A binder for this site on the HPt (histidine-containing phosphotransfer) domain-containing protein from Oligoflexales had to cover a largely helical patch of leucine, isoleucine and phenylalanine side chains while accommodating the charged and polar groups around it. Nothing here was measured: all structures and effects are computed predictions.

Target sequence: MSVAVRKEQFEDHPILDAAKLQSIKDLADGDDEFFSELTDLFFERAPLLLGEMQSSLSEADAGKFERSSHALKGTSGNLGAMKMMKICEELETMGRNNSLDGAQDLLDELQQIYPLTEKELKDHWL

Starting nanobody (VHH): QVQLQESGGGLVQAGGSLRLSCAASGNIDDIDSMGWYRQAPGKEREFVAAIYDDGFTHYADSVKGRFTISRDNAKNTVYLQMNSLKPEDTAVYYCASNFVDYWGQGTQVTVSS

Structure prediction before any mutation:
């Protein structure tokens, strides 16, 4: 799969799933602390998991790469960070199949998307 | 789909303990986190505790030090050990997966003074 095809594959996924985020905020109606606790969990975990994905890729440890990709996929999905979740899903599949060709390019893209996700959460939801 | 079943609720005296269970079935590979929420009469639902696949846990300030969340992966079951219970802990306790995606039906906890 070429780099151009992978980039086009993810262009149509939004950074955030607004419907998911709104449903979370609806449960927290009148309790601002609830929503901020969930976003704080994401801001704490995501950078650590990105670091684990990078180190496992550098070590060619496909099992560790799969597990860390799976964890970030789940953490992203919990908040509706859709673009990150979809990239992590592909990276998880690469790790599961022990086929890491092209994984560095996708991880580089993921690392560029994280600060955009953080900014969108902070600017429009917090 | 994921189905969640709570159990272990009941009536207990203040200072007492209860252990809630949440058994998950169905597409359990889709579950990345499990959590407990509660709703007292006339109040909004609030977060209590969560546990992730890698064992990371998080607790609301009001229950820290008194409640412990844990899991048994072989049984696909998450537990909430509730110690030093207070009347203000009285609520329906709900299990949910992936924050708010799937919910159980709830179990009543009543703490009498």
């Amino acid at each position: 799969m070429s780099v151009a095809v992978r980039k086009e594959q993810f262009e149509d996924h939004p950074i955030l799933d607004a419907a998911k985020l709104q449903s979370i905020k609806d449960l927290a109606d009148g309790d601002d602390e609830f929503f901020s606790e969930l976003t704080d969990l994401f801001f704490e975990r995501a950078p650590l998991l990105l670091g684990e994905m990078q180190s496992s890729l550098s070590e060619a440890d496909a099992g560790k790469f799969e597990r860390s990709s799976h964890a970030l996929k789940g953490t992203s999905g919990n908040l509706g960070a859709m673009k990150m979740m979809k990239i992590c899903e592909e990276l998880e599949t690469m790790g599961r199949n022990n086929s890491l060709d092209g994984a560095q390019d996708l991880l580089d893209e993921l690392q560029q998307i994280y600060p955009l996700t953080e900014k969108e959460l902070k600017d429009h939801w917090l | 789909q994921v189905q969640l079943q709570e159990s272990g609720g009941g009536l207990v005296q203040a200072g007492g303990s209860l252990r809630l269970s949440c058994a998950a079935s169905g597409n359990i590979d889709d579950i990345d986190s499990m959590g407990w929420y509660r709703q007292a009469p006339g109040k909004e639902r609030e977060f209590v505790a969560a546990i992730y696949d890698d064992g990371f846990t998080h607790y609301a300030d009001s229950v820290k030090g008194r409640f412990t969340i844990s899991r048994d992966n072989a049984k696909n079951t998450v537990y909430l050990q509730m110690n030093s219970l207070k009347p203000e802990d009285t609520a329906v306790y709900y299990c949910a997966s992936n924050f708010v995606d799937y919910w159980g039906q709830g179990t009543q906890v009543t703490v009498s003074s």

Residues are numbered sequentially along each chain, not by an antibody scheme. Every mutation was in the binder, and each variant was made from and compared with the incumbent, the best design so far.

The first variant combined D53→Q in CDR2 with V100→M in CDR3. D53 had grazed target H70, and V100 had rested on target I24 and L27. The pair was predicted to impair binding. No reliable pose emerged, and neither mutation could be singled out.

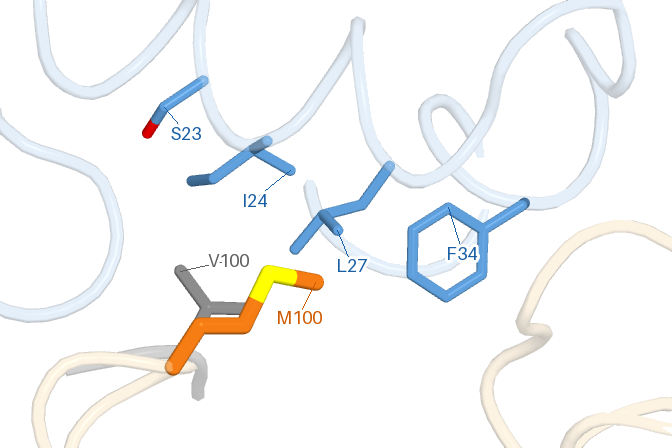
V100→M beside target S23, I24, L27 and F34, with the old side chain gray, the new one orange and target residues blue. In every panel, a dashed line is a polar contact in that particular model; the text follows the consensus of the predictions, so the two can differ.

D53→H altered only the aspartate that brushed target H70. Computed binding was essentially unchanged, and the starting design stayed. The histidine found no lasting partner, suggesting a peripheral position.

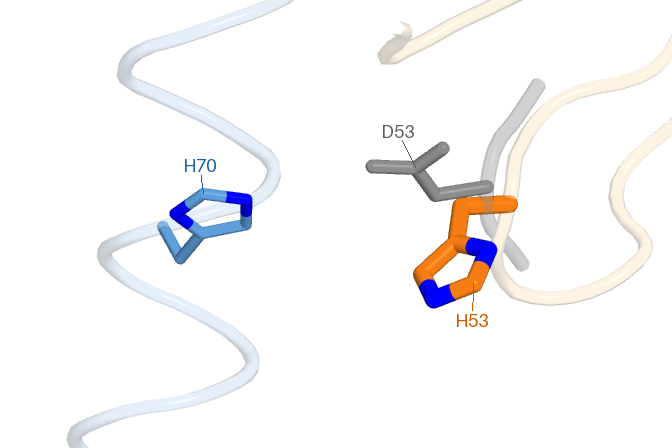
D53→H with target H70.

M34→V in CDR1 came with H58→F in CDR2. M34 had no persistent target contact, while H58 lay against target L41. Together they were predicted to improve binding, and this became the incumbent. V34 stayed off the interface, F58 covered target L38 and L41, and the backbone of binder N98 gained a hydrogen bond to target K20. A nonpolar ring plausibly suited the leucines, though the two mutations' contributions were not separated.

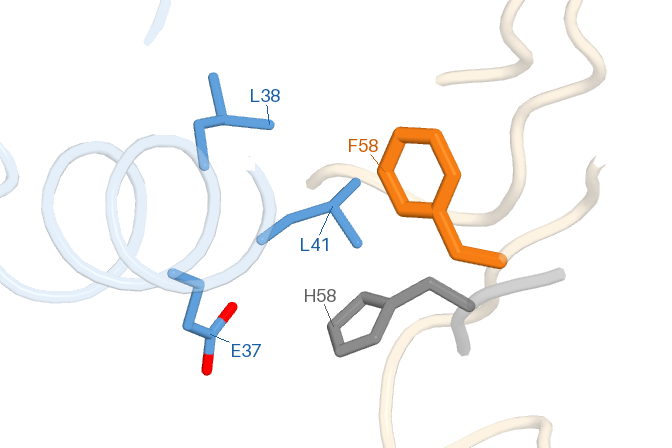
H58→F with target E37, L38 and L41.

F56→Q replaced a CDR2 ring lying on target L41 and R45. Computed binding went up sharply, and Q56 was carried forward. The glutamine hydrogen-bonded to target R45, and in a shifted pose binder D32 replaced S33 as the hydrogen-bond partner of target N78. An amide probably complemented the arginine better than a ring, although the repositioning may also have contributed.

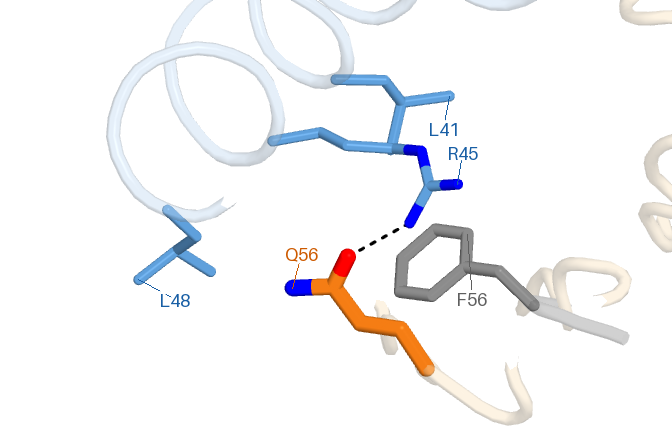
F56→Q with target L41, R45 and L48.

V100→D put a carboxylate in place of the valine, which now touched target I24, L27 and L38. This was expected to hurt badly. The variant had no dependable pose, probably because burying a charge among aliphatic side chains is costly.

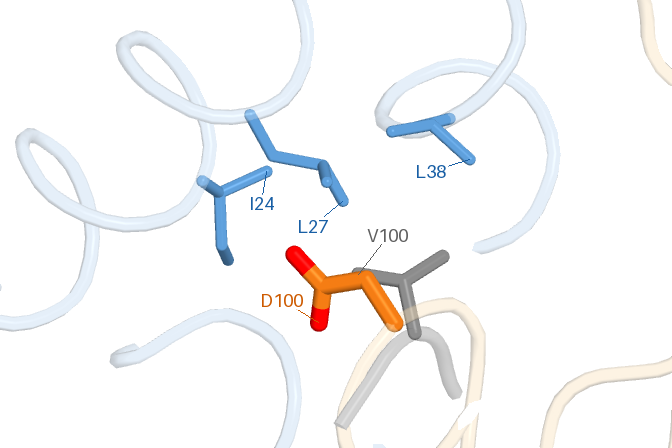
V100→D, laid onto the incumbent's pose, with target I24, L27 and L38.

In CDR1, D32→L exchanged the aspartate bonded to target N78 for a similarly shaped hydrocarbon. Computed binding went down steeply. Leucine settled against target G74, but that contact apparently could not replace the hydrogen bond.

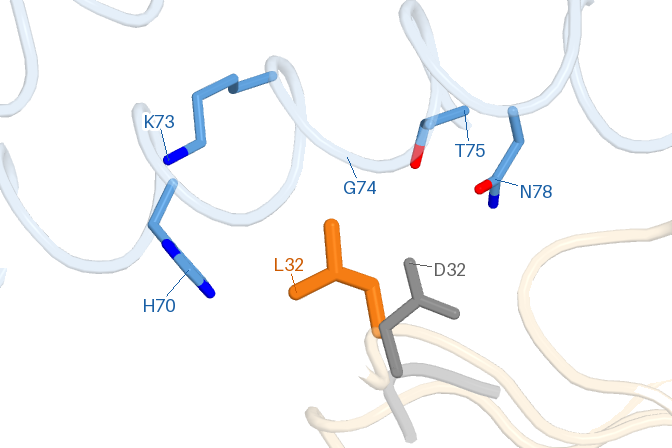
D32→L with target H70, K73, G74, T75 and N78.

Q56→F and F58→H restored two starting residues. Q56 had bonded to target R45, and F58 now spanned target L41, E44 and R45. The reversion was predicted to impair binding severely. F56 lay on target E44, R45 and L48, and H58 hydrogen-bonded to target E37 and E44 while touching L41. These contacts seemingly did not offset the loss of the bonds from binder Q56 and D32, but the cost could not be divided between the mutations.

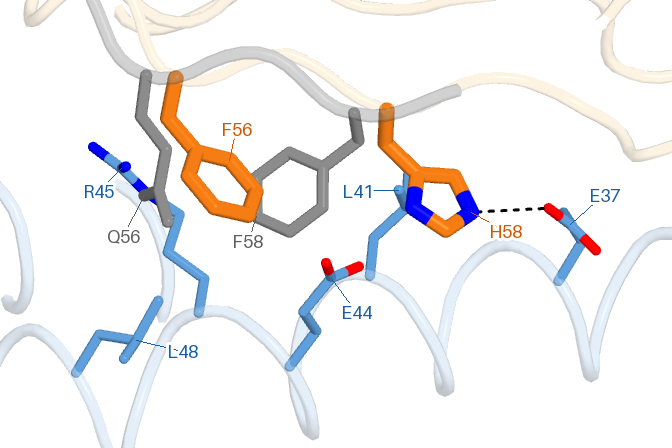
F58→H and Q56→F with target E37, L41, E44, R45 and L48.

D54→P removed the CDR2 salt bridge to target R45. A large drop in computed binding followed. Proline hardly reached the arginine, the pose moved, and binder Y37 left target F34 and L38. Both the missing charge and proline's backbone constraint were plausible causes.

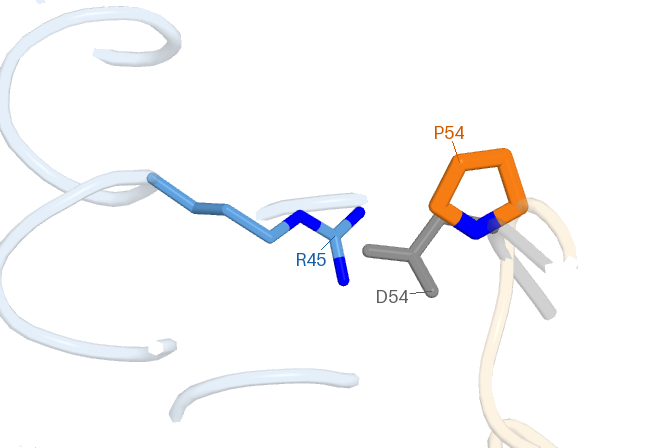
D54→P with target R45, the old binder laid onto the new pose.

F58→Y and V100→L enlarged two side chains, the first on target L41, E44 and R45, the second on target I24, L27 and L38. The combination was expected to hurt considerably. Y58 kept the ring's partners, but L100 lost target L38 and binder Q56 lost its hydrogen bond. This variant alone could not show which mutation was responsible.

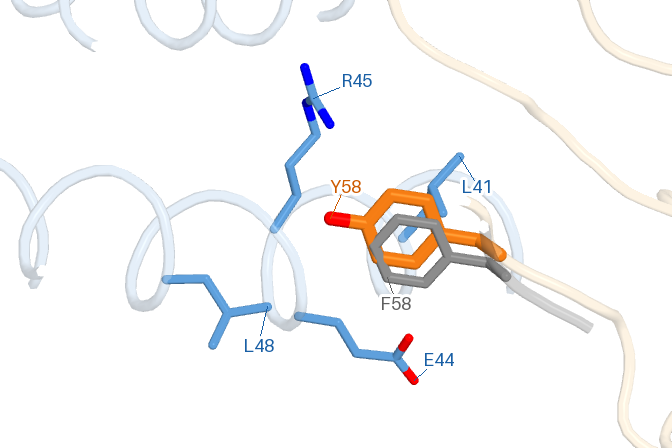
F58→Y with target L41, E44, R45 and L48.

Y52→T shortened the CDR2 residue that leaned on target R45. Computed binding fell a long way. Threonine only skimmed target L41 and N78, and the binder shifted, pulling Y37 off target F34 and L38. The ring's broad face against the arginine had probably helped set the pose.

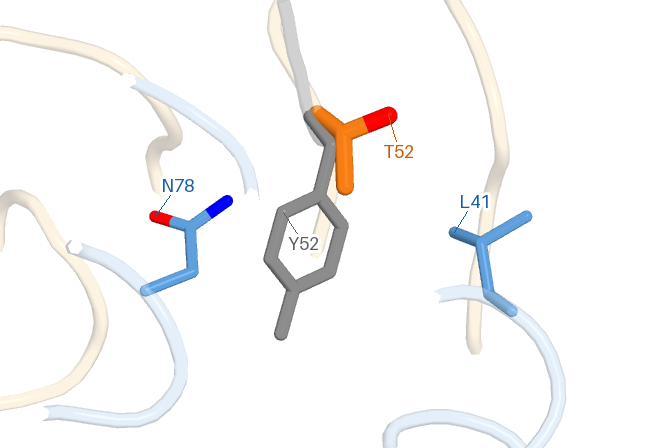
Y52→T with target L41 and N78, the old binder laid onto the new pose.

Y52→D placed a negative charge where that ring met target R45. It was predicted to impair binding greatly. A salt bridge to the arginine did form, yet the pose slid and binder Y37 lost the same partners. Charge pairing was apparently no substitute for aromatic packing here.

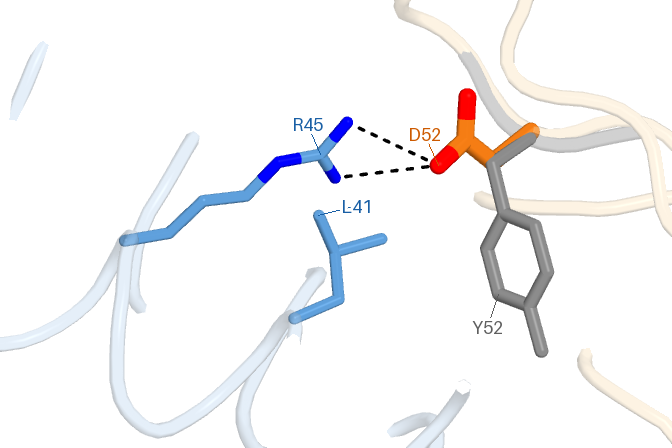
Y52→D with target L41 and R45, the old binder laid onto the new pose.

F99→R changed the CDR3 residue seated among target I24, L38, N78 and L79. Computed binding went down drastically. No trustworthy pose was found, consistent with a charged group being ill suited to this mostly nonpolar pocket.

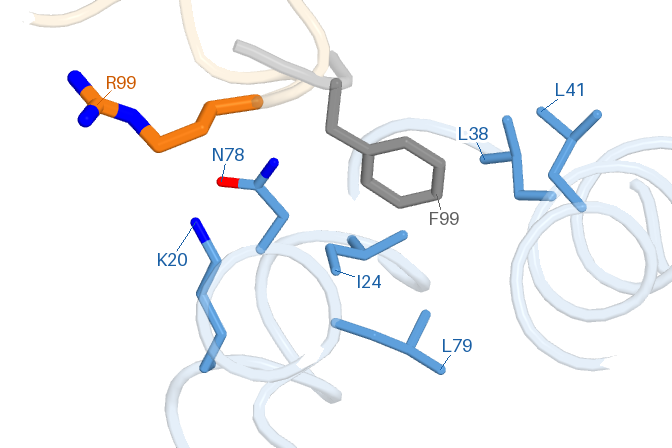
F99→R, laid onto the incumbent's pose, with target K20, I24, L38, L41, N78 and L79.

F58→I and V100→N together replaced the ring over target L41, E44 and R45 and the valine on target I24, L27 and L38. They were expected to hurt substantially. In a displaced pose, I58 touched target E37, L38 and L41, while N100 hydrogen-bonded to target K20 and S23. Giving up the valine's hydrophobic contacts was one likely cost, though neither mutation was isolated.

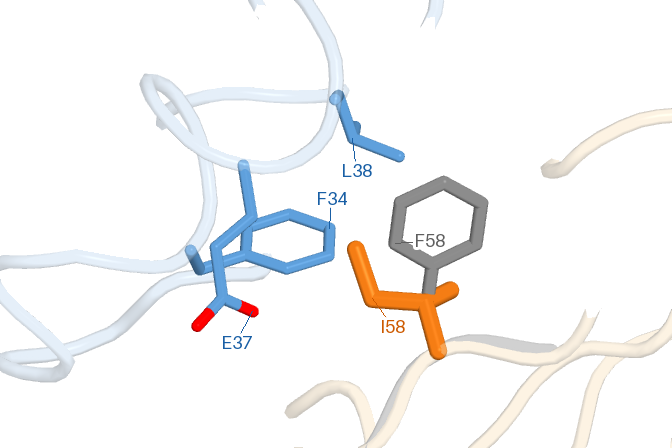
F58→I with target F34, E37 and L38, the old binder laid onto the new pose.

V100→L, on its own, added one carbon to the side chain facing target I24, L27 and L38. This was predicted to impair binding strongly. Leucine kept the first two partners but lost L38, suggesting that valine's compact shape mattered as well as its hydrophobicity. This mutation could have accounted for the earlier double variant's decline, leaving F58→Y unresolved.

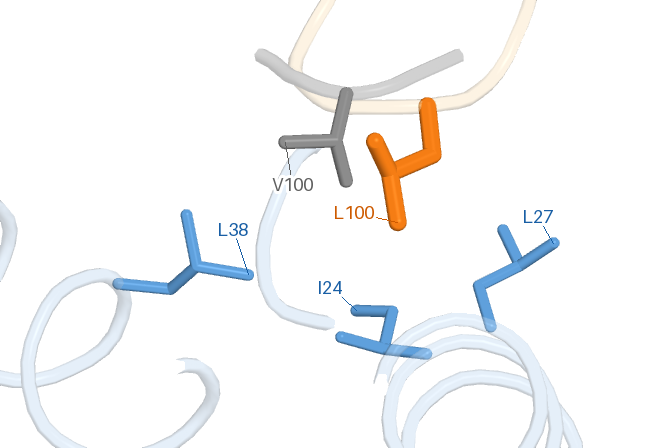
V100→L with target I24, L27 and L38.

F99→Y added a hydroxyl to the ring contacting target I24, L38, N78 and L79. Computed binding went down. Tyrosine kept L38 and L79 and hydrogen-bonded to the backbone of target F42, but binder W103 came away from target L27. The extra length and polarity may have cost more than the bond returned.

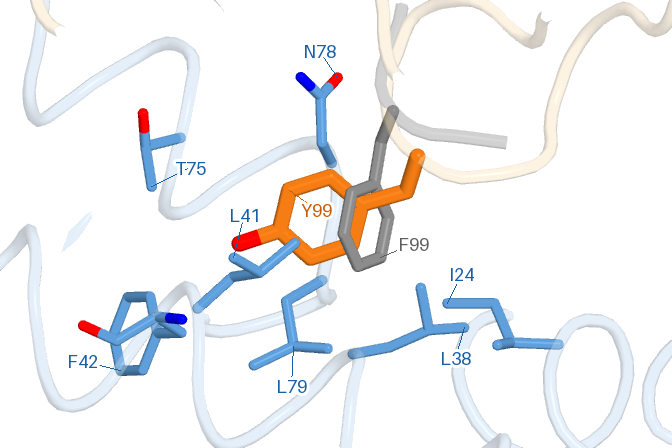
F99→Y with target I24, L38, L41, F42, T75, N78 and L79.

F99→L put a smaller, aliphatic side chain in the same pocket of target I24, L38, N78 and L79. It was expected to help, and the variant became the incumbent. L99 touched only L38 and N78, while binder D32 added a contact with target G74. The contacts alone did not explain the gain, although leucine may have fitted with less crowding.

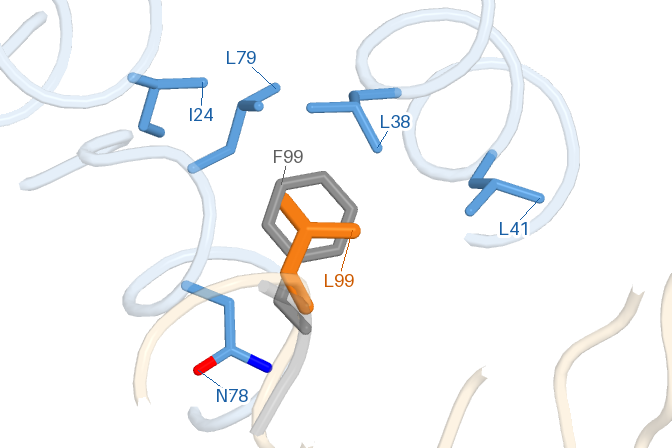
F99→L with target I24, L38, L41, N78 and L79.

Y52→K substituted a flexible cation for the ring on target R45. The mutation was predicted to impair binding severely. No convincing pose remained; the aromatic surface was again missing, and repulsion from the arginine may have added to the cost.

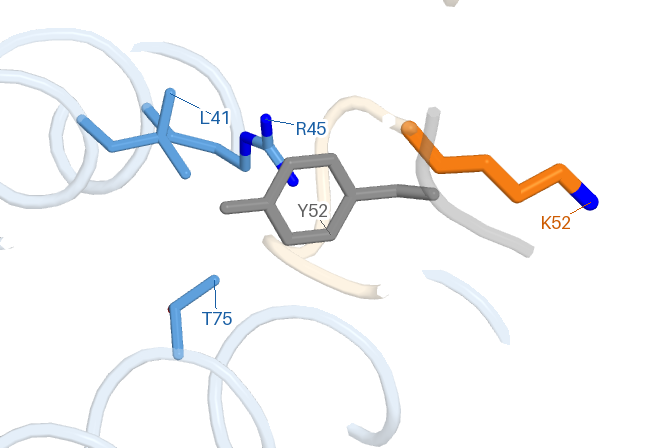
Y52→K with target L41, R45 and T75.

D32→L was revisited with L99 present, where the aspartate both touched target G74 and bonded to target N78. Computed binding went down, though less steeply than before. Leucine contacted target H70 and G74, which again seemed insufficient to replace the hydrogen bond.

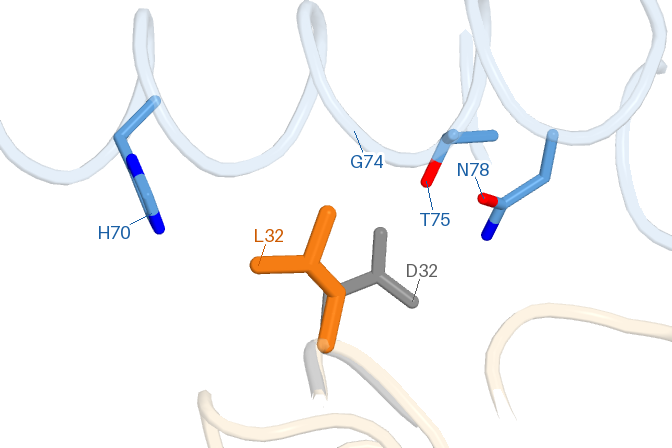
D32→L with target H70, G74, T75 and N78.

The best design overall carried M34→V, F56→Q, H58→F and F99→L. Its interface was modelled with confidence, and its computed binding was far above that of the start.

Final sequence: QVQLQESGGGLVQAGGSLRLSCAASGNIDDIDSVGWYRQAPGKEREFVAAIYDDGQTFYADSVKGRFTISRDNAKNTVYLQMNSLKPEDTAVYYCASNLVDYWGQGTQVTVSS

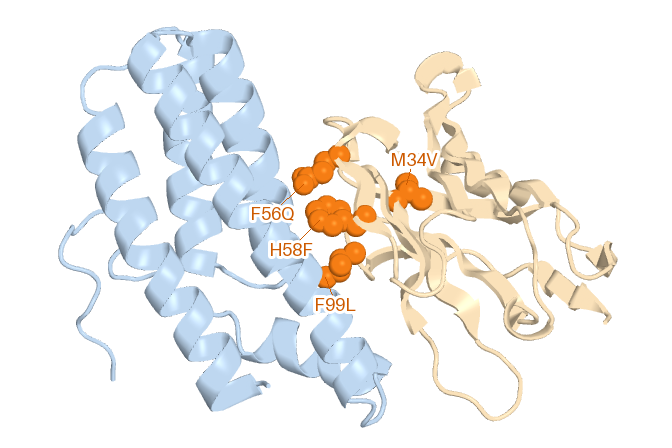
The final complex, with the target pale blue, the binder pale orange and side chains that differ from the start as orange spheres.

The predictions favored compact, nonpolar CDR3 side chains on the target's hydrophobic patch: leucine at binder position 99 against target L38 and N78, and valine at 100 against target I24, L27 and L38. Around target R45 they favored an aromatic ring at binder 52, a carboxylate at 54 and an amide at 56, with phenylalanine nearby at 58, although that residue was never tested alone. Aspartate was preferred at binder 32, bonding to target N78. Binder Y37, F47 and W103 supplied framework packing and D101 a salt bridge to target K20, but none was varied. The predictions argued against charge or extra bulk at 99 and 100, losing the ring at 52, proline at 54, and trading the hydrogen bonds at 32 and 56 for hydrophobic contact.